The target was the AbiEi antitoxin C-terminal domain-containing protein from an unclassified Leucobacter.

Target sequence: MTHSPGPPPIHLLPPAVRSAERLRGTLVPCGPGLRPVAWPEAPRVRAATLEQLCSPSLAAVLATAAWVWGARRALDRPVEVAGGRGGAAAERFDPGLRVRDLRFDAGELHQFGGLRVSTPARTVSDLLRLREDFGAPDRAACRLLLRLVPGGAAEVAASLARHPVPHRRRALERLGDV

Starting minibinder sequence: SEIEKLRKRIQKQLDKVKKKLEKNGSPKSIAKYIILKLMFDKVISMYDNNTNVSVKDLEDMLIDVLVELAMLEEEL

Predicted starting complex, target first:
């Protein structure tokens, strides 16, 4: 094989085939979908399970982004996504999704196959600012995400200082407890 | 390039984790480190030898390593 295009597109398999392979144990649960057992549950594999839930114009954010990056063990429901103003009409009626009104600068989104996801740095900033119940699982997720941020906590703090954002003071206080 | 940025980051993290394991590494943690080091070296070799694997696929493989290394370090 001279080319590896990424995780296999499990959603394209016929339902009967997916069911049979799940019974055989060659497909196992991953988020809202399935992954081949031979493909470890890496960010690109997690991202692939989310592709069918939302249009390409949306990005996974907050706890969902943290899950994609491996910083949470389980995918929280509803799945949190963000899109442009006026977009995502069908997604806004899906009770399995929560559409957030968030805007992104260049470099704040990462592309895994067909899914956009907030970068580790932006995900930490958003969790610190916007997570209502910020407890031990959120602190653990932020610790792992910060290991993926060049410059770590200092970079996130600097980013918060550069932009007038809602809940900046709360975010800085929470960052200190991570 | 993104590959070169990731290479430097992963080399730094590999060195950091190796130091921690030299002091108090369990056999399981040491085995994980060795596997991640081998995966990293293989991906870099594929990049350096201009294989038919796309640059994006190589970046994603390096991100796999970086995330697993972060998880290993959290366990230590």
């Amino acid at each position: 094989m001279t080319h590896s295009p990424g995780p296999p597109p499990i959603h394209l398999l016929p339902p009967a085939v997916r069911s049979a392979e799940r019974l055989r144990g060659t497909l196992v649960p991953c988020g809202p979908g399935l992954r081949p057992v031979a493909w470890p549950e890496a960010p690109r594999v997690r991202a692939a399970t989310l592709e069918q839930l939302c249009s390409p114009s949306l990005a996974a954010v907050l706890a969902t982004a943290a899950w994609v990056w491996g910083a949470r063990r389980a995918l929280d429901r509803p799945v949190e996504v963000a899109g442009g103003r006026g977009g995502a009409a069908a997604e806004r009626f899906d009770p399995g999704l929560r559409v957030r009104d968030l805007r992104f600068d260049a470099g704040e989104l990462h592309q895994f196959g067909g899914l956009r996801v907030s970068t580790p740095a932006r995900t930490v900033s958003d969790l610190l600012r916007l997570r209502e119940d910020f407890g031990a699982p959120d602190r653990a997720a932020c610790r792992l995400l910060l290991r993926l941020v060049p410059g770590g906590a200092a970079e996130v703090a600097a980013s918060l200082a550069r932009h007038p954002v809602p809940h900046r003071r709360r975010a800085l206080e929470r960052l200190g407890d991570v | 390039s993104e590959i070169e940025k990731l290479r430097k980051r992963i080399q730094k993290q590999l060195d950091k984790v190796k130091k921690k394991l030299e002091k108090n590494g369990s056999p399981k943690s040491i085995a994980k480190y060795i596997i991640l080091k081998l995966m990293f070296d293989k991906v870099i070799s594929m990049y350096d030898n201009n294989t038919n694997v796309s640059v994006k696929d190589l970046e994603d493989m390096l991100i796999d390593v970086l995330v697993e290394l972060a998880m290993l370090e959290e366990e230590l």

All structures and binding outcomes described here were predicted computationally, not measured.

The first design, S54Q/D60A/M71V, was judged likely to bind far less avidly than the starting sequence, which remained the template. No reliable pose emerged. In the binder's third helix, M71 had rested against target G70 and D60 had grazed target R44, H110 and F112; shortening both may have removed support.

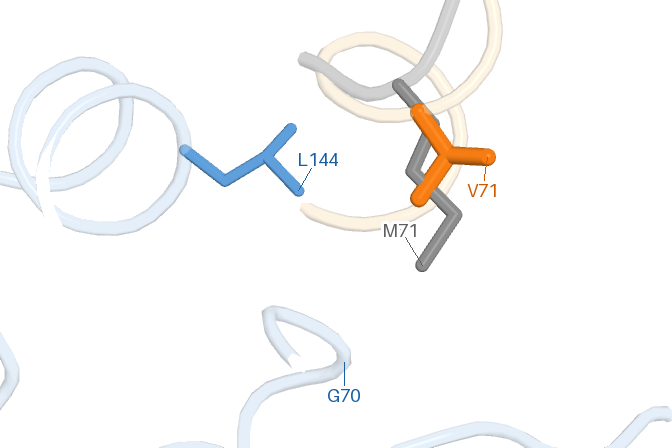
M71V near target G70 and L144, with the old side chain gray, the new one orange and target residues blue. In every panel, a dashed line is a polar contact in that particular model; only those that persist from model to model count as bonds in the text.

K56R/A70L was predicted to be strongly affinity-lowering. Binder L70 added target L148 to alanine's contact with R147, but R56 lost the lysine's hydrogen bond to the target Q111 backbone. Binder R9 and M71 also lost their packing, so the damage could not be traced to one substitution.

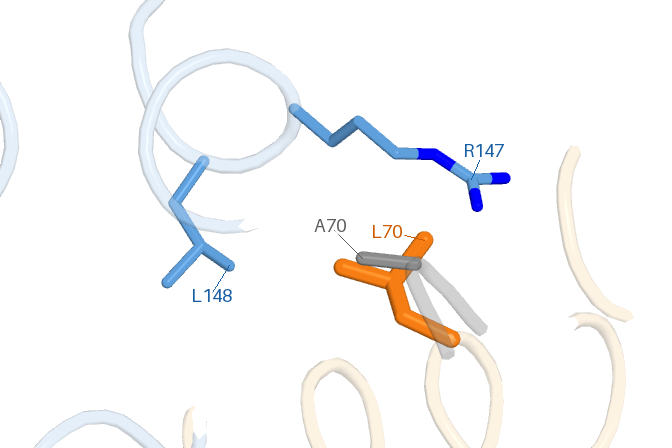
A70L beside target R147 and L148.

The S54F/V67W/E74T variant was modelled to bind much less strongly than the template and had no dependable pose. Tryptophan may have been too bulky where binder V67 met target P43 and L148, while threonine could not reproduce E74's salt bridges to target R143 and R147.

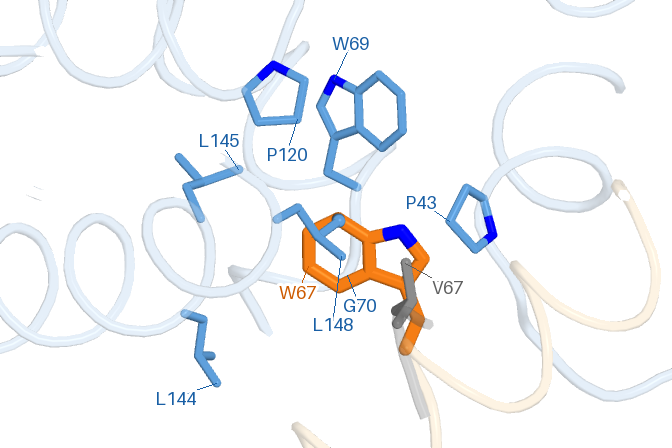
V67W among target P43, W69, L144 and L148.

V43T/D60N gave a binder predicted to be tighter, and became the template. In the second helix, T43 gained a hydrogen bond to target H3. Where aspartate had made only glancing contact, binder N60 lay against target R44 and F112 and hydrogen-bonded to H110 and the Q111 backbone. An amide can both donate and accept hydrogen bonds, which plausibly suited this site.

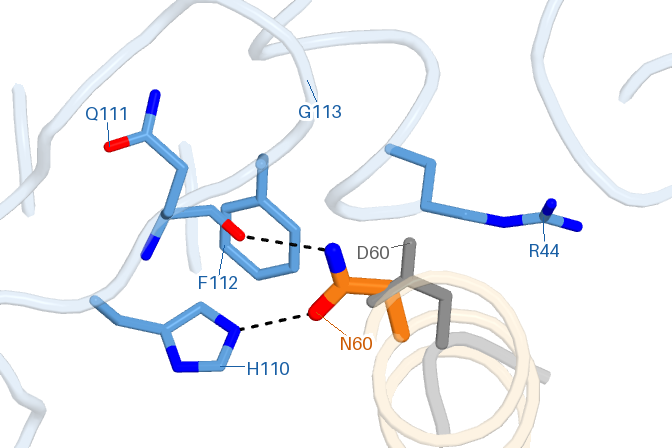
D60N with target R44, H110, Q111 and F112.

With Q13M/I35E/N50G, predicted binding improved, and all three substitutions were carried forward. Only binder E35 engaged the target, packing on M1 and hydrogen-bonding to its backbone, as isoleucine had not. Binder R9 and A70 gained hydrogen bonds to target R147, although T43 lost its bond to H3. No substitution could be credited individually.

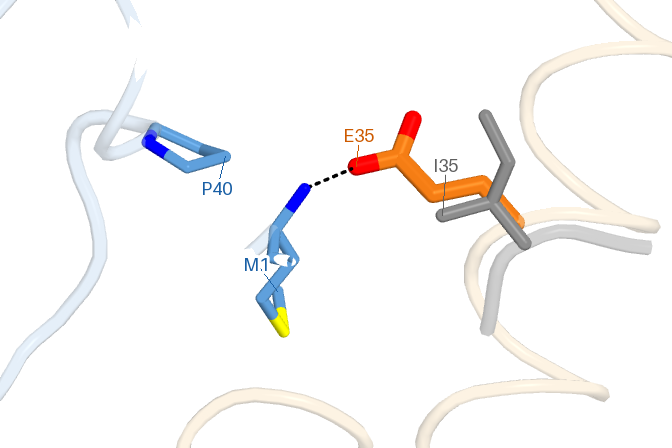
I35E near target M1 and P40.

N60D/M71Q left computed affinity about where it was, and the template was kept. Binder D60 still packed on target R44 and F112 but lacked the amide's hydrogen bonds. Binder Q71 bonded to the backbone of target G70, which methionine had only brushed, and contacted L144. The loss and gain may have cancelled.

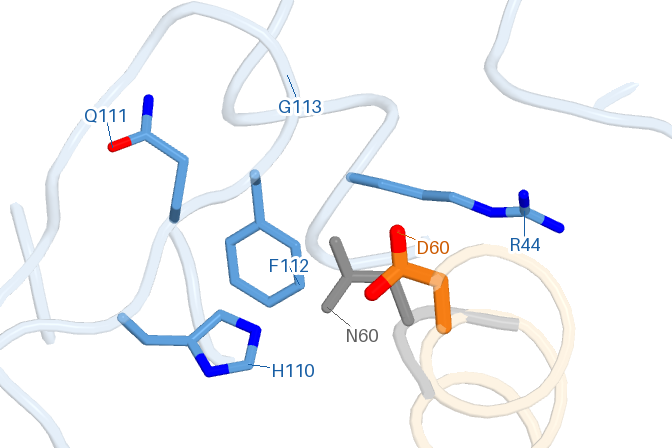
N60D with target R44, H110, Q111 and F112.

The D64G/E74Y variant was expected to bind far less avidly than the template. Binder D64 had packed on target A42 and held R44 through a salt bridge and a backbone hydrogen bond; glycine scarcely reached the surface. Binder Y74 kept the contact with target L144 but lost the salt bridge to R147. Removing acidic partners from both arginines probably explained the decline.

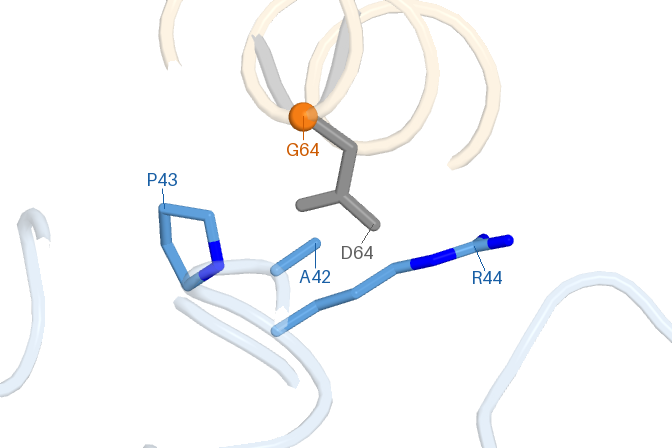
D64G opposite target A42, P43 and R44.

N60Y/A70E was classed by prediction as severely affinity-lowering. The binder adopted a different pose, in which neither position held a steady contact. Tyrosine may have been too large for N60's site beside target H110 and F112, and glutamate poorly suited to the neighbourhood of target L148.

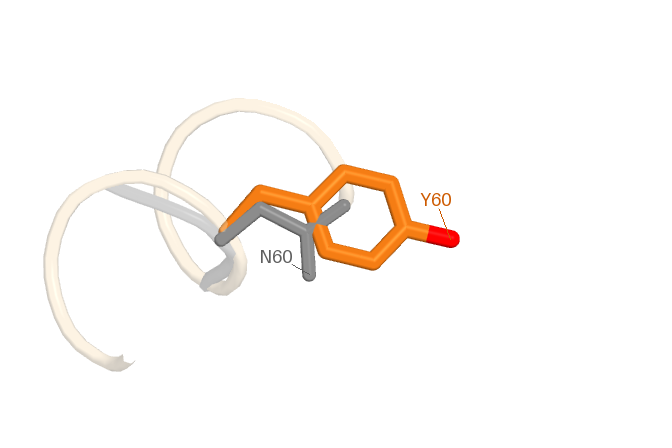
N60Y, with the old binder laid onto the new pose and no target residue close enough to draw.

The E35D/D64E/E68R variant was predicted to bind about as strongly as the template and was not adopted. Binder D35 no longer reached target M1, and R68 kept only P40 of the glutamate's contacts with target M1, P40 and A42. Binder E64 lost the backbone hydrogen bond but preserved the salt bridge to target R44, suggesting that charge mattered more than exact length.

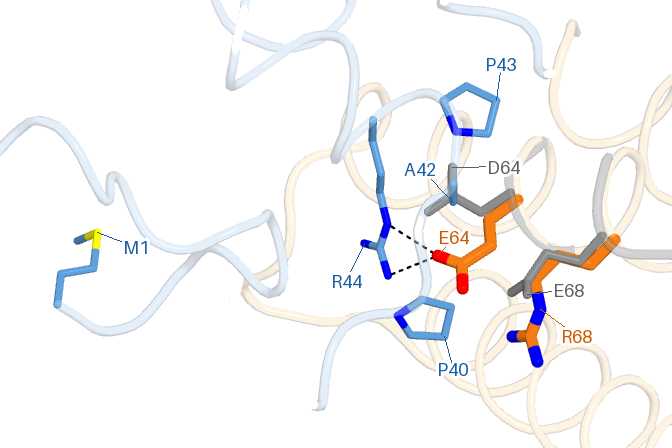
D64E and E68R near target P40, A42 and R44.

R9E/D64R/V67T gave a binder modelled as much looser, in an altered pose. In the first helix, E9 lost the arginine's hydrogen bonds to the backbone of target R147 and L148, while T67 lost valine's hydrophobic packing. Binder R64, presumably repelled by target R44, only skimmed target S4 and P5.

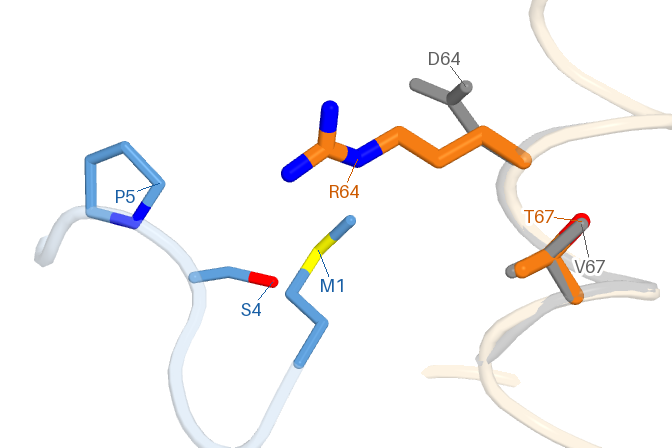
D64R and V67T near target M1, S4 and P5, with the old binder laid onto the new pose.

With N52G/E68M/A70I, computed binding strengthened, and this design became the template. Binder position 52, in a loop, made no steady contact before or after. Binder M68 put a nonpolar side chain in place of a charged one against target P40 and A42, and I70 packed on target R147 and L148, where alanine had offered a backbone hydrogen bond. Better hydrophobic coverage was a plausible cause. Leucine at 70 had made similar contacts in a poor design, however, so these alone did not explain the gain.

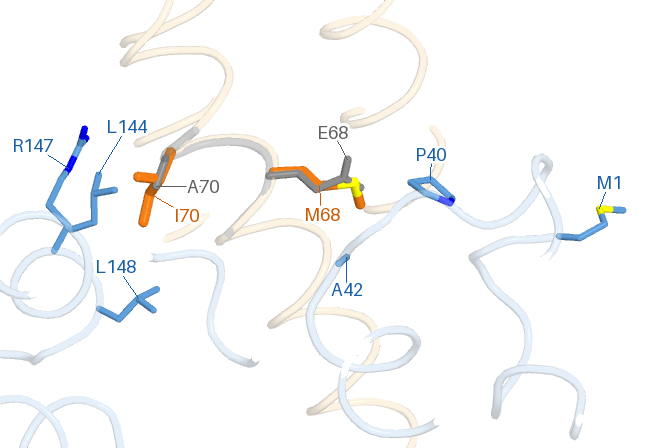
E68M and A70I with target P40, A42, R147 and L148.

D64Y/E74D sharply weakened predicted affinity, and the complex could not be modelled with confidence. Tyrosine removed the binder's charge opposite target R44. Aspartate at 74 remained acidic but may have been too short to reach target R147.

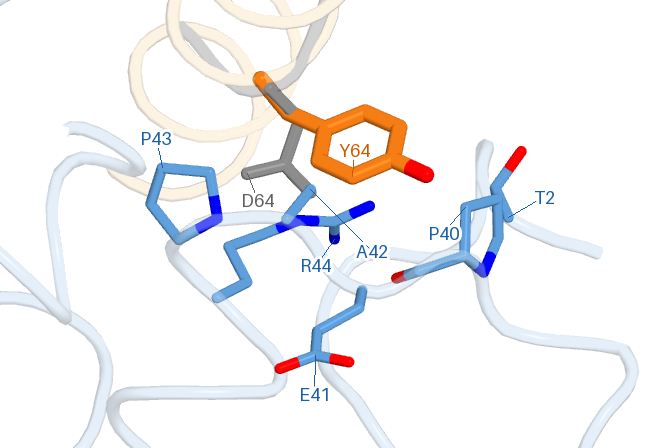
D64Y near target A42, P43 and R44, with the variant laid onto the earlier design's pose.

The R9S/K56E/N60E variant was judged likely to bind much less avidly than the template. Binder S9 lost the arginine's hold on target R147 and L148, and E56 lost the lysine's packing on target Q111. Of asparagine's contacts, binder E60 retained only packing on target R44.

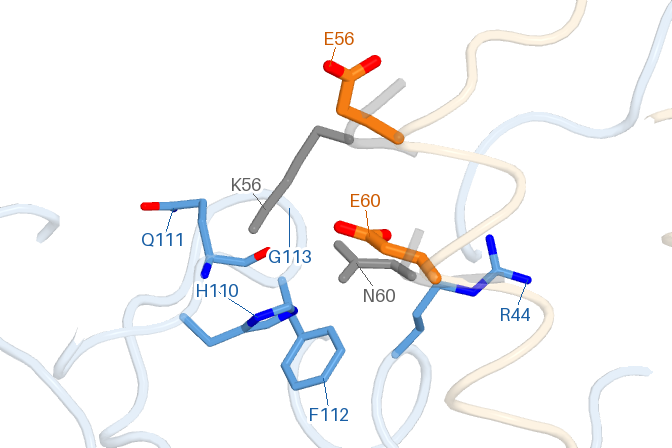
N60E and K56E near target R44, H110, Q111 and F112.

R9S/K56D/N60K was forecast to be heavily affinity-lowering. Binder K60 kept most of asparagine's contacts, missing only the bond to target H110, yet positions 9 and 56 again disengaged. The losses shared with the preceding design pointed to R9, K56 or both as important.

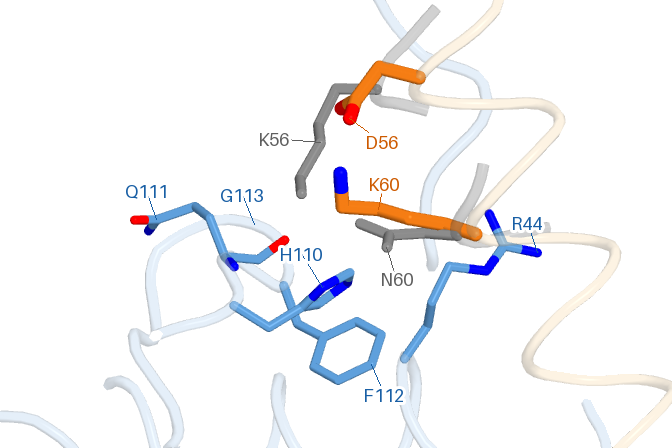
N60K and K56D near target R44, H110, Q111 and F112.

The K56L/N60F/E74F variant was computed to bind far less strongly than the template, with no trustworthy pose. Its nonpolar side chains could supply neither binder N60's hydrogen bonds nor E74's salt bridge to target R147, a likely reason for the loss.

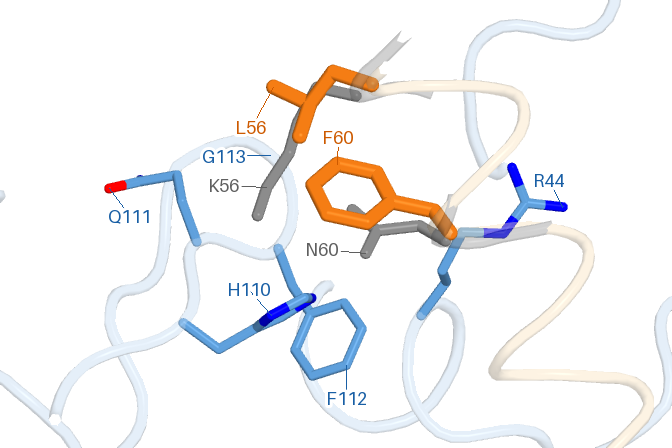
N60F and K56L near target R44, H110, Q111 and F112.

E59D/D64S gave a binder predicted to be looser than the template. Binder position 59 hardly touched target H110 with either acid, whereas S64 gave up the salt bridge and hydrogen bond to target R44, and N60 lost its packing there too. The missing charge was the more probable cause.

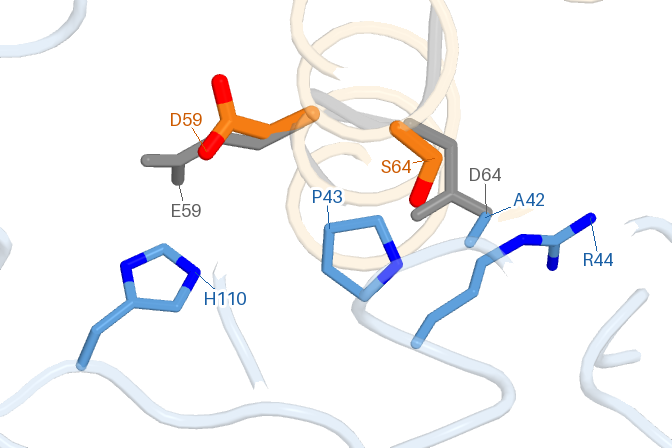
D64S and E59D near target A42, P43, R44 and H110.

The best design overall was therefore the last template, carrying Q13M, I35E, V43T, N50G, N52G, D60N, E68M and A70I. It had a confidently modelled interface and was predicted to bind far better than the starting minibinder.

Final sequence: SEIEKLRKRIQKMLDKVKKKLEKNGSPKSIAKYIELKLMFDKTISMYDNGTGVSVKDLENMLIDVLVMLIMLEEEL

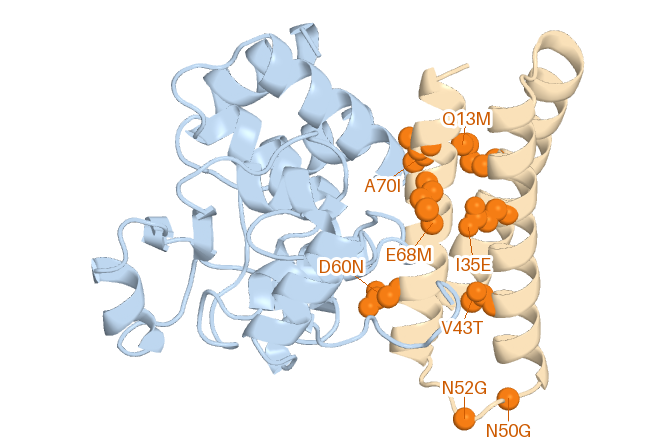
The final complex, with the target pale blue, the binder pale orange and side chains that differ from the start as orange spheres.

The predictions favored a binder whose third helix combined charge pairing with hydrophobic packing. It offered an acid at 64 to target R44, glutamates at 73 and 74 to target R147, and a compact polar residue at 60, asparagine in the best design, beside target H110, Q111 and F112. Its nonpolar I63, L66, V67, M68, I70 and M71 covered target F112, W69, P40, A42, P43, L144 and L148. Binder R9 held the backbone of target R147 and L148, and K56 rested on target Q111.

Although substitutions were never tested singly, the predictions consistently disfavored designs that removed the charge at binder position 64, placed an aromatic residue at 60, or replaced R9, K56, V67 or E74.